Mutating a minibinder against a Spiruromorpha ubiquitin-like domain

The target is a ubiquitin-like domain-containing protein from Spiruromorpha.

Target sequence: MTLFFQRHLRVIVYNKMRQFAGDTIEIDVAATDTIRSIKEKIMEVTEIPIGIQDITFGVRSLDDEKTLKQYRIQDGYTIYSTPTYIELPDQPSL

Starting binder: RNYFYEIFEDPKQRRMLRKMVEIAERNALPDDEVFRIFAKMAGIEPDEFIFRYNIAKNILRAERRRQ

A model of the two together, with the target as the first chain:
Amino acid sequence: MTLFFQRHLRVIVYNKMRQFAGDTIEIDVAATDTIRSIKEKIMEVTEIPIGIQDITFGVRSLDDEKTLKQYRIQDGYTIYSTPTYIELPDQPSL
Amino acid sequence: RNYFYEIFEDPKQRRMLRKMVEIAERNALPDDEVFRIFAKMAGIEPDEFIFRYNIAKNILRAERRRQ
């Protein structure tokens, strides 16, 4: 029996080792998943903490408390995870 | 130090992306309009443009917080 509620999103994720080219991963999601839960799924794959993830659809930052359905993000769509904090040479760790 | 130079080695691309972020924020452009207007002008793959633009936006916001 195949689950009909699963959606596959492409996520382009920040990877310091790739000089900002990003890595592509796929995650399984439901339309009712919140953006916060999406961040949790990305953290499980990449170990990037949710507190430093900025999730965008295109260039639009998405609200943690809203769902994929509210943004009309459908199967096969691409989203982006970029850091909200960029480590600067003289900046203390935040 | 401005990490913006480390991300974008081409000085024309750095200036273009900084200007695009500033224009979009000052004029409150919808995010998809920013993509449509500027991505085609840049001549780079849409996914790479979007990724770099999002990073540039976060860098500029971090710079403002340090001032």

All structures and binding effects here are computed predictions, not measurements.

The first variant is I7M/F51I. In the binder, I7 on helix 1 touches target F20, while F51 on helix 4 lies across a patch including target I12, Y14, F20, Y80 and T82. The variant is predicted to bind better and becomes the running best. The pose shifts, with I51 against target I12 and Y14 and M7 making no steady contact. A smaller hydrophobic side chain may let helix 4 settle more comfortably, though either mutation could be responsible.

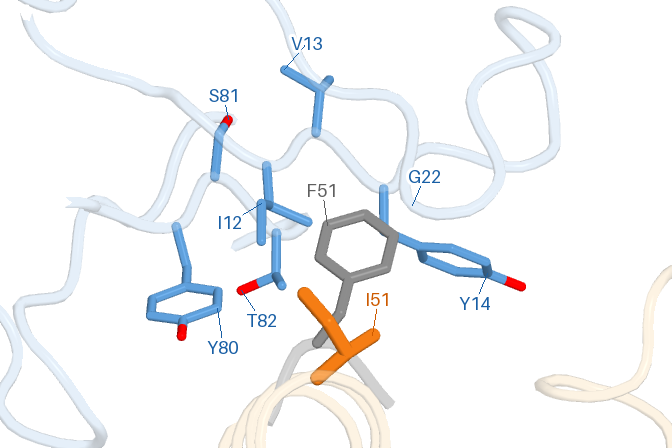
F51I near target I12, Y14, Y80 and T82, with the old side chain gray, the new one orange and target residues blue. These views use one predicted model apiece and draw its polar contacts as dashes; the discussion ignores those that don't recur across predictions.

Next comes I44L/N58K. Binder I44 is a loop residue without steady target contact, and N58 on helix 4 hydrogen bonds to target D54 and the P83 backbone. The ranking is about the same, so neither mutation is kept. K58 forms a salt bridge with target D54 and hydrogen bonds to T82 and the P83 backbone, but binder N54 and K57 lose backbone hydrogen bonds to the target. Gains and losses may cancel.

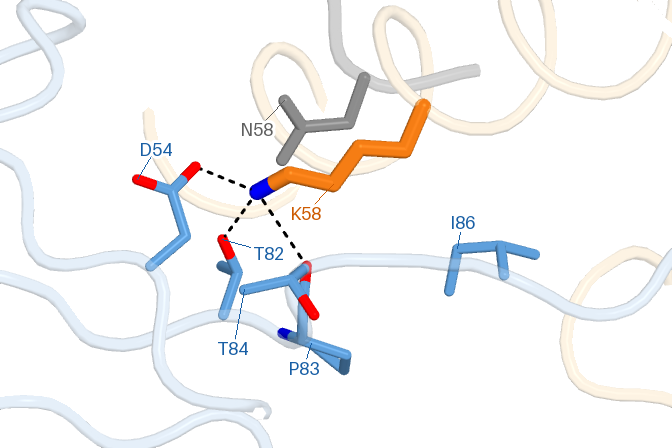
N58K beside target D54, T82, P83, T84 and I86.

Y5K/R18I replaces a helix 1 tyrosine touching target Y14 and K16 and a helix 2 arginine touching target L94. Predicted binding is essentially unchanged, and the running best stays. Neither new residue holds a steady contact, so the old ones seem dispensable, or are offset by what binder F4 and I55 gain in the shifted pose.

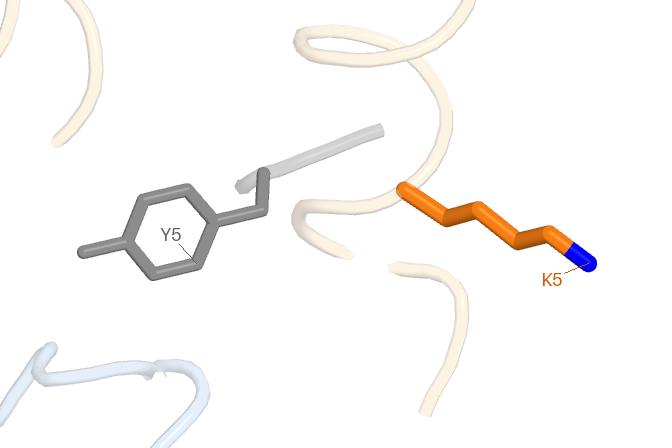
Y5K, with the old binder laid onto the new pose and no target residue close enough to draw.

In F4Q/R14N, binder F4 starts out against target Y14 and A21, while R14 on helix 2 reaches target L94 and the S93 backbone. Predicted affinity decreases. Q4 only grazes target K16 and N14 has no steady partner. Losing the aromatic packing, the arginine's reach or both could account for it.

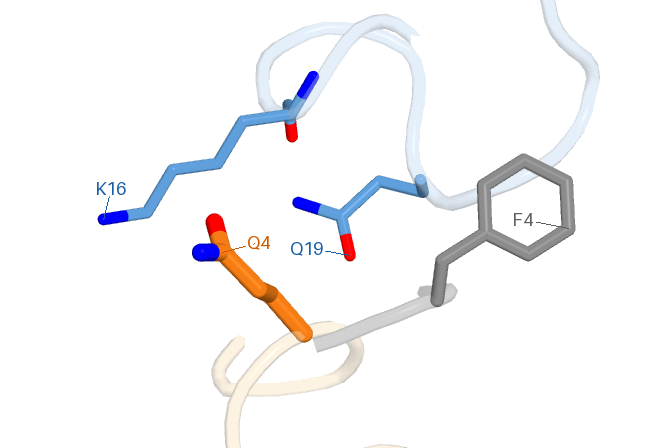
F4Q near target K16 and Q19, with the old binder laid onto the new pose.

L29H/N58K pairs a mutation at a loop leucine that has no steady contact with another replacement of the asparagine bonded to target D54 and P83. This variant ranks higher, and both mutations carry forward. H29 hydrogen bonds to target R60, K58 again bridges to target D54, and binder M7 and F8 settle on target F20. Since N58K made no net difference alongside I44L, H29 may be what tips the balance, but no variant tests it alone.

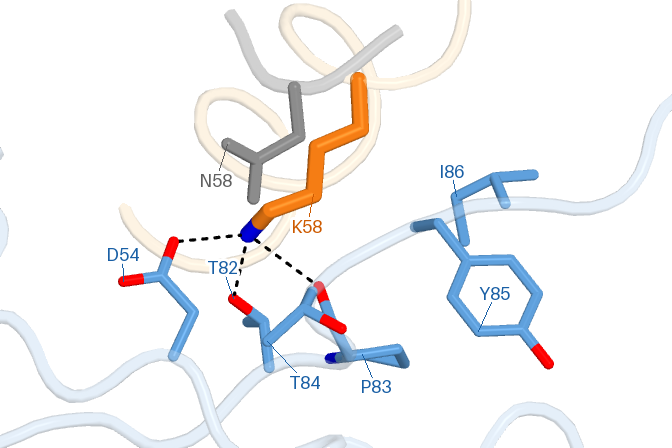
N58K among target D54, T82, P83, T84, Y85 and I86.

N54S/K58Q alters the middle of helix 4, where binder N54 hydrogen bonds to target T56 and K58 bonds to target D54, T82 and P83. Predicted binding is much weaker. Both replacements still touch the target, but those polar bonds are gone, and a new salt bridge from binder K57 to target D54 does not make up for it. Serine is probably too short, and glutamine lacks the charge.

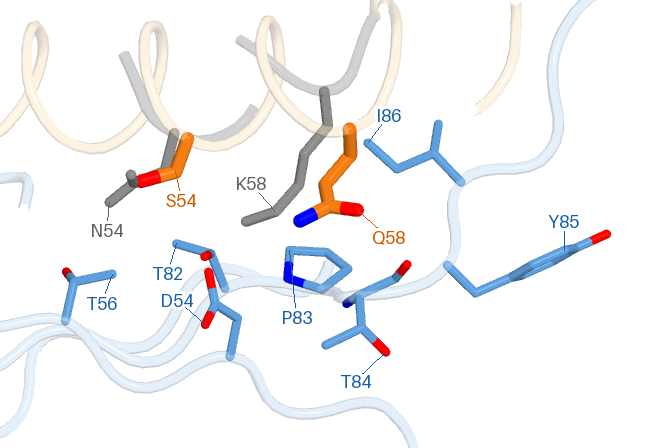
N54S and K58Q with target D54, T56, T82, P83 and I86.

R52M/A62I changes helix 4 residues resting on target F20 and L88, respectively. It ranks far lower. The replacements keep those partners, yet binder Y3 loses target L88, M7 loses F20, and H29 loses its hydrogen bond to R60. A branched isoleucine may crowd a spot suited to alanine, though R52M could also contribute.

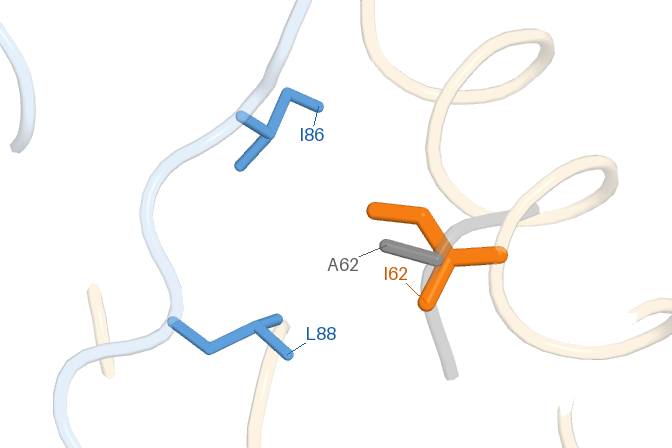
A62I next to target I86 and L88.

D47H/I50L acts near the start of helix 4. Binder D47 has a salt bridge to target R10 and a hydrogen bond to Y80, and I50 lies against target G58 and Y80. The variant is predicted to bind far worse, and no reliable pose emerges. Removing the negative charge opposite target R10 is a plausible cause, although leucine's different shape may matter too.

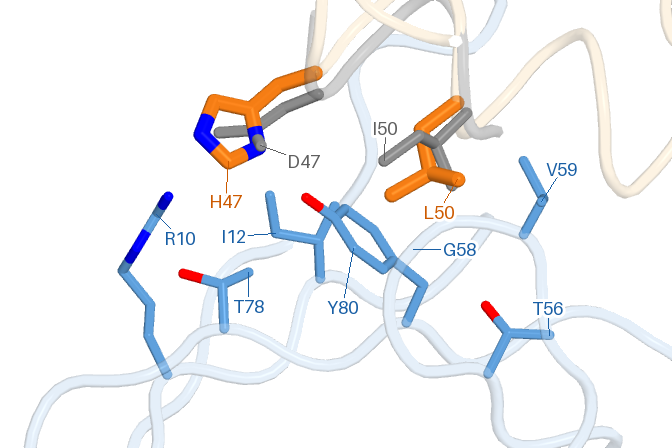
D47H and I50L near target R10, I12, G58 and Y80, with the variant laid onto the earlier design's pose.

With M7V/I55S, the residues replaced are binder M7, on target F20, and I55, which nestles among target Y14, F20, T82 and I86. Predicted affinity decreases sharply, and the binder cannot be placed with confidence. A small polar serine would likely leave that largely hydrophobic patch poorly covered, while valine shortens the reach toward F20.

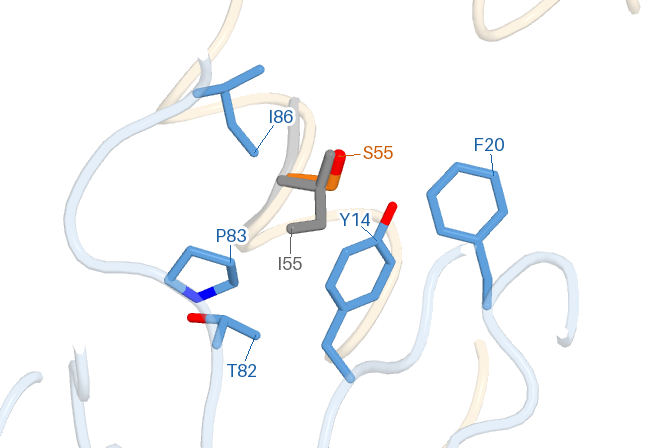
I55S near target Y14, F20, T82 and I86, with the variant laid onto the earlier design's pose.

Y53M/N54Y replaces the binder tyrosine on target V59 and the asparagine bonded to target T56. The result ranks lower. M53 hardly reaches V59, and Y54 hydrogen bonds to target D54 instead of T56. The pose shifts and binder Y3 and M7 lose contacts, suggesting that the bulky ring is accommodated at the expense of helix 1.

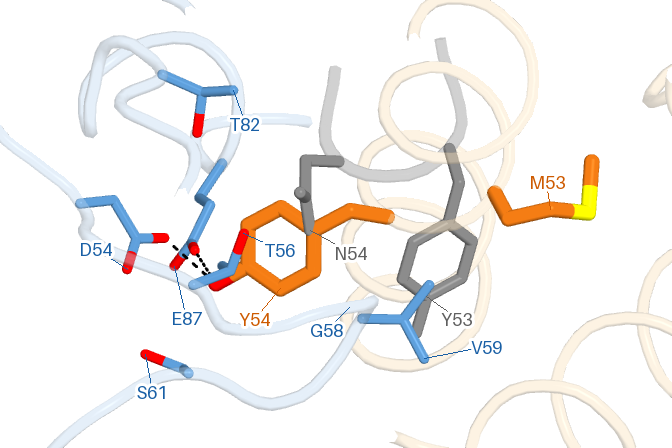
Y53M and N54Y with target D54, T56, G58, V59 and S61.

D47W/I59W puts tryptophan in place of both the aspartate paired with target R10 and Y80 and the helix 4 isoleucine on target I86. Predicted binding is far weaker. W47 touches target I12 and G22 and W59 stays on I86, but the salt bridge and hydrogen bond vanish, and helix 1 loses contacts. Extra hydrophobic surface appears to be a poor substitute for the charge pair.

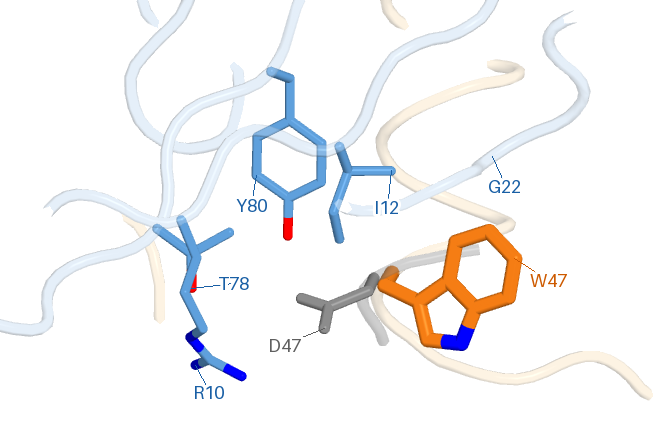
D47W near target R10, I12, G22, T78 and Y80.

I55F/A62M enlarges binder I55, in the patch around target Y14 and F20, and A62, facing target L88. This pair ranks much lower and yields no trustworthy pose. Both sites may have little spare room. Together with the serine variant, this hints that position 55 prefers a medium-sized aliphatic residue, though neither mutation there was made alone.

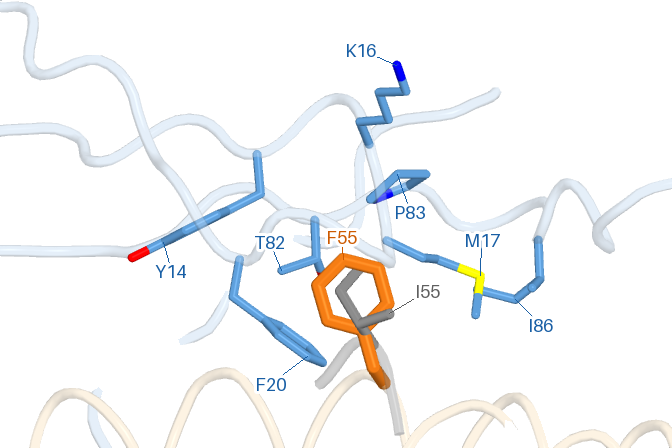
I55F with target Y14, M17, F20, T82 and I86.

In I51Q/K57Q, binder I51 begins against target I12, Y14, F20 and Y80, whereas K57, further along helix 4, only brushes target V59 and S61. The variant is predicted to bind much worse, with its placement uncertain. Putting a polar amide on that hydrophobic surface seems the likelier problem, given how little K57 touches.

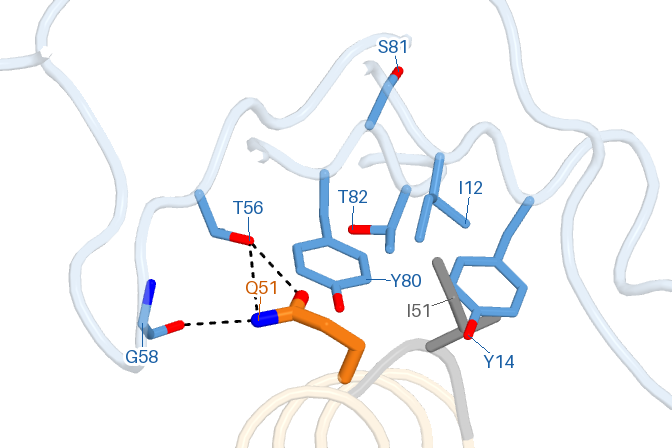
I51Q near target I12, Y14, Y80 and T82.

M7E/R66S swaps out the methionine on target F20 and the arginine at the end of helix 4, which lies on target L88 and hydrogen bonds to the P89 backbone. Predicted affinity decreases steeply. Neither replacement makes steady contact, and binder Y3 and F8 lose contacts as the pose moves. Glutamate is probably a poor partner for phenylalanine, and serine too short to reach the target's tail.

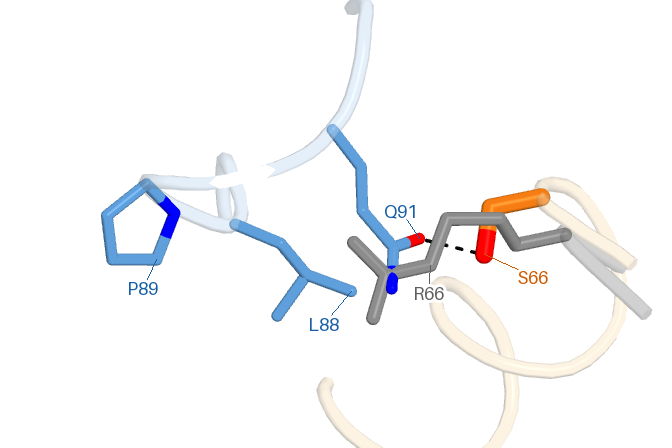
R66S near target L88, P89 and Q91.

A62I/R66L mutates two binder residues that both rest on target L88, with R66 also bonded to the P89 backbone. Predicted binding is weaker. I62 keeps L88, but L66 has no steady contact and binder E63 loses L88 as well. Leucine's side chain cannot supply arginine's hydrogen bond, and crowding at position 62 may add to the cost.

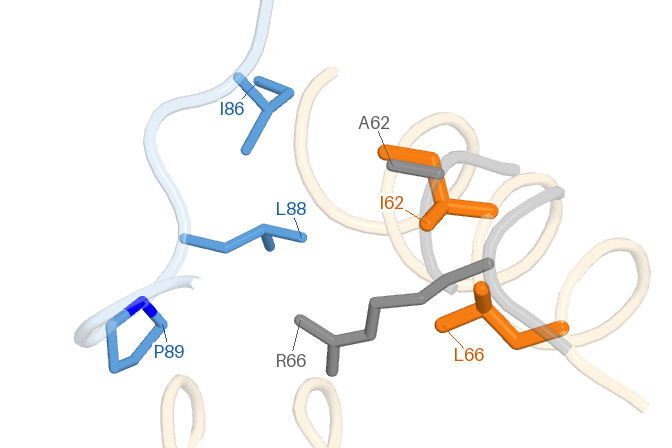
A62I and R66L beside target I86, L88 and P89.

E6L/K57R involves a helix 1 glutamate with no steady target contact and the lysine that skims target V59 and S61. Predicted affinity increases, making this the running best. R57 forms a salt bridge with target D54 and a hydrogen bond to S61, plausibly because its broad guanidinium group can serve both. L6 makes no steady contact, although an indirect effect remains possible.

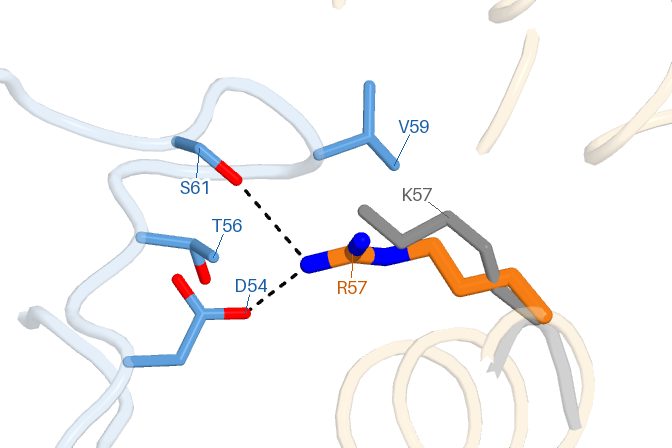
K57R with target D54, T56, V59 and S61.

A24V/I37T changes residues on helices 2 and 3, neither in steady contact with the target. The variant is predicted to bind better, and both mutations are kept. V24 now reaches target V59, and binder F35 gains target G58, while T37 remains without a partner. Slightly more hydrophobic bulk around that target loop may explain the gain, but the two effects are not separated.

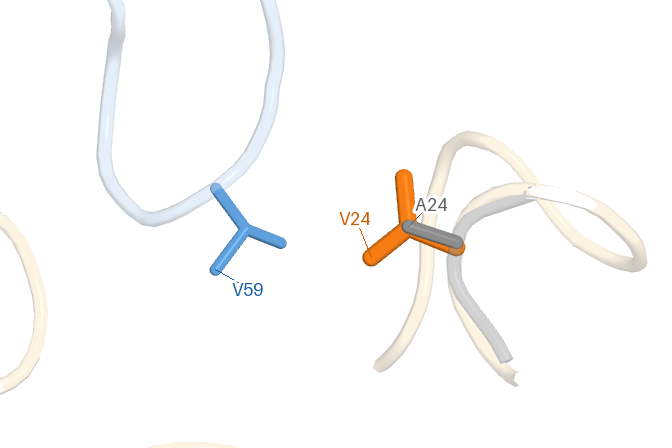
A24V beside target V59.

V34E/A62I combines a mutation at a helix 3 valine lacking steady target contact with one at the alanine on target L88. It ranks far lower. I62 still touches L88, and despite some new contacts elsewhere, binder M20 and V24 lose target V59 and H29 loses its packing against R60. Glutamate may disturb the binder's own packing. A62I is also suspect, since every variant carrying it ranks lower, whatever the accompanying mutation.

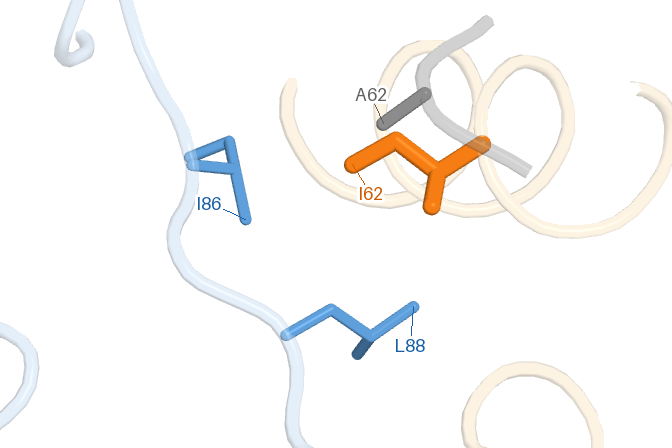
A62I against target I86 and L88.

The overall best design carries E6L/I7M/A24V/L29H/I37T/F51I/K57R/N58K. It ranks far higher than the starting binder, and its predicted interface is confident.

Final binder: RNYFYLMFEDPKQRRMLRKMVEIVERNAHPDDEVFRTFAKMAGIEPDEFIIRYNIARKILRAERRRQ

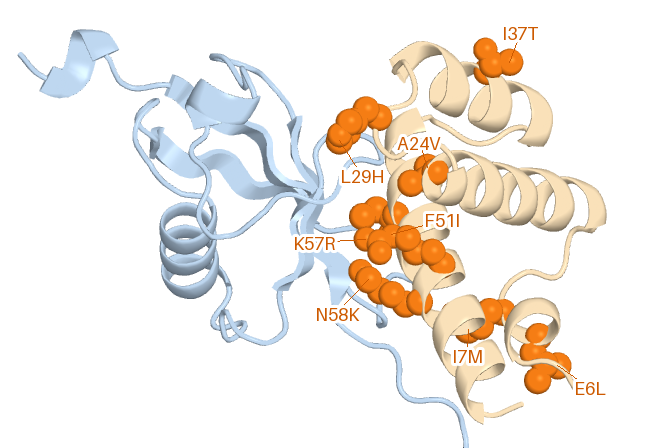
The final complex, with the target pale blue, the binder pale orange and side chains that differ from the start shown as orange spheres.

The predictions favor an interface carried by helix 4, with medium-sized aliphatic side chains at binder positions 51 and 55 covering the patch formed by target I12, Y14, F20 and Y80 and extending to I86. Around it they favor matched polar partners: binder D47 for target R10 and Y80, binder N54 for target T56, and positive residues at 57 and 58 for target D54.

At the edges, the favored binder has hydrophobic residues at 7 and 24 for target F20 and V59, histidine at 29 for target R60, a small residue at 62 facing target L88, and arginine at 66 for the target's P89 backbone. Because mutations came in pairs, each preference is an inference. The changes to avoid, by these predictions, are polar residues at 51 or 55, loss of the charges at 47 or 58, and extra bulk at 54, 55 or 62.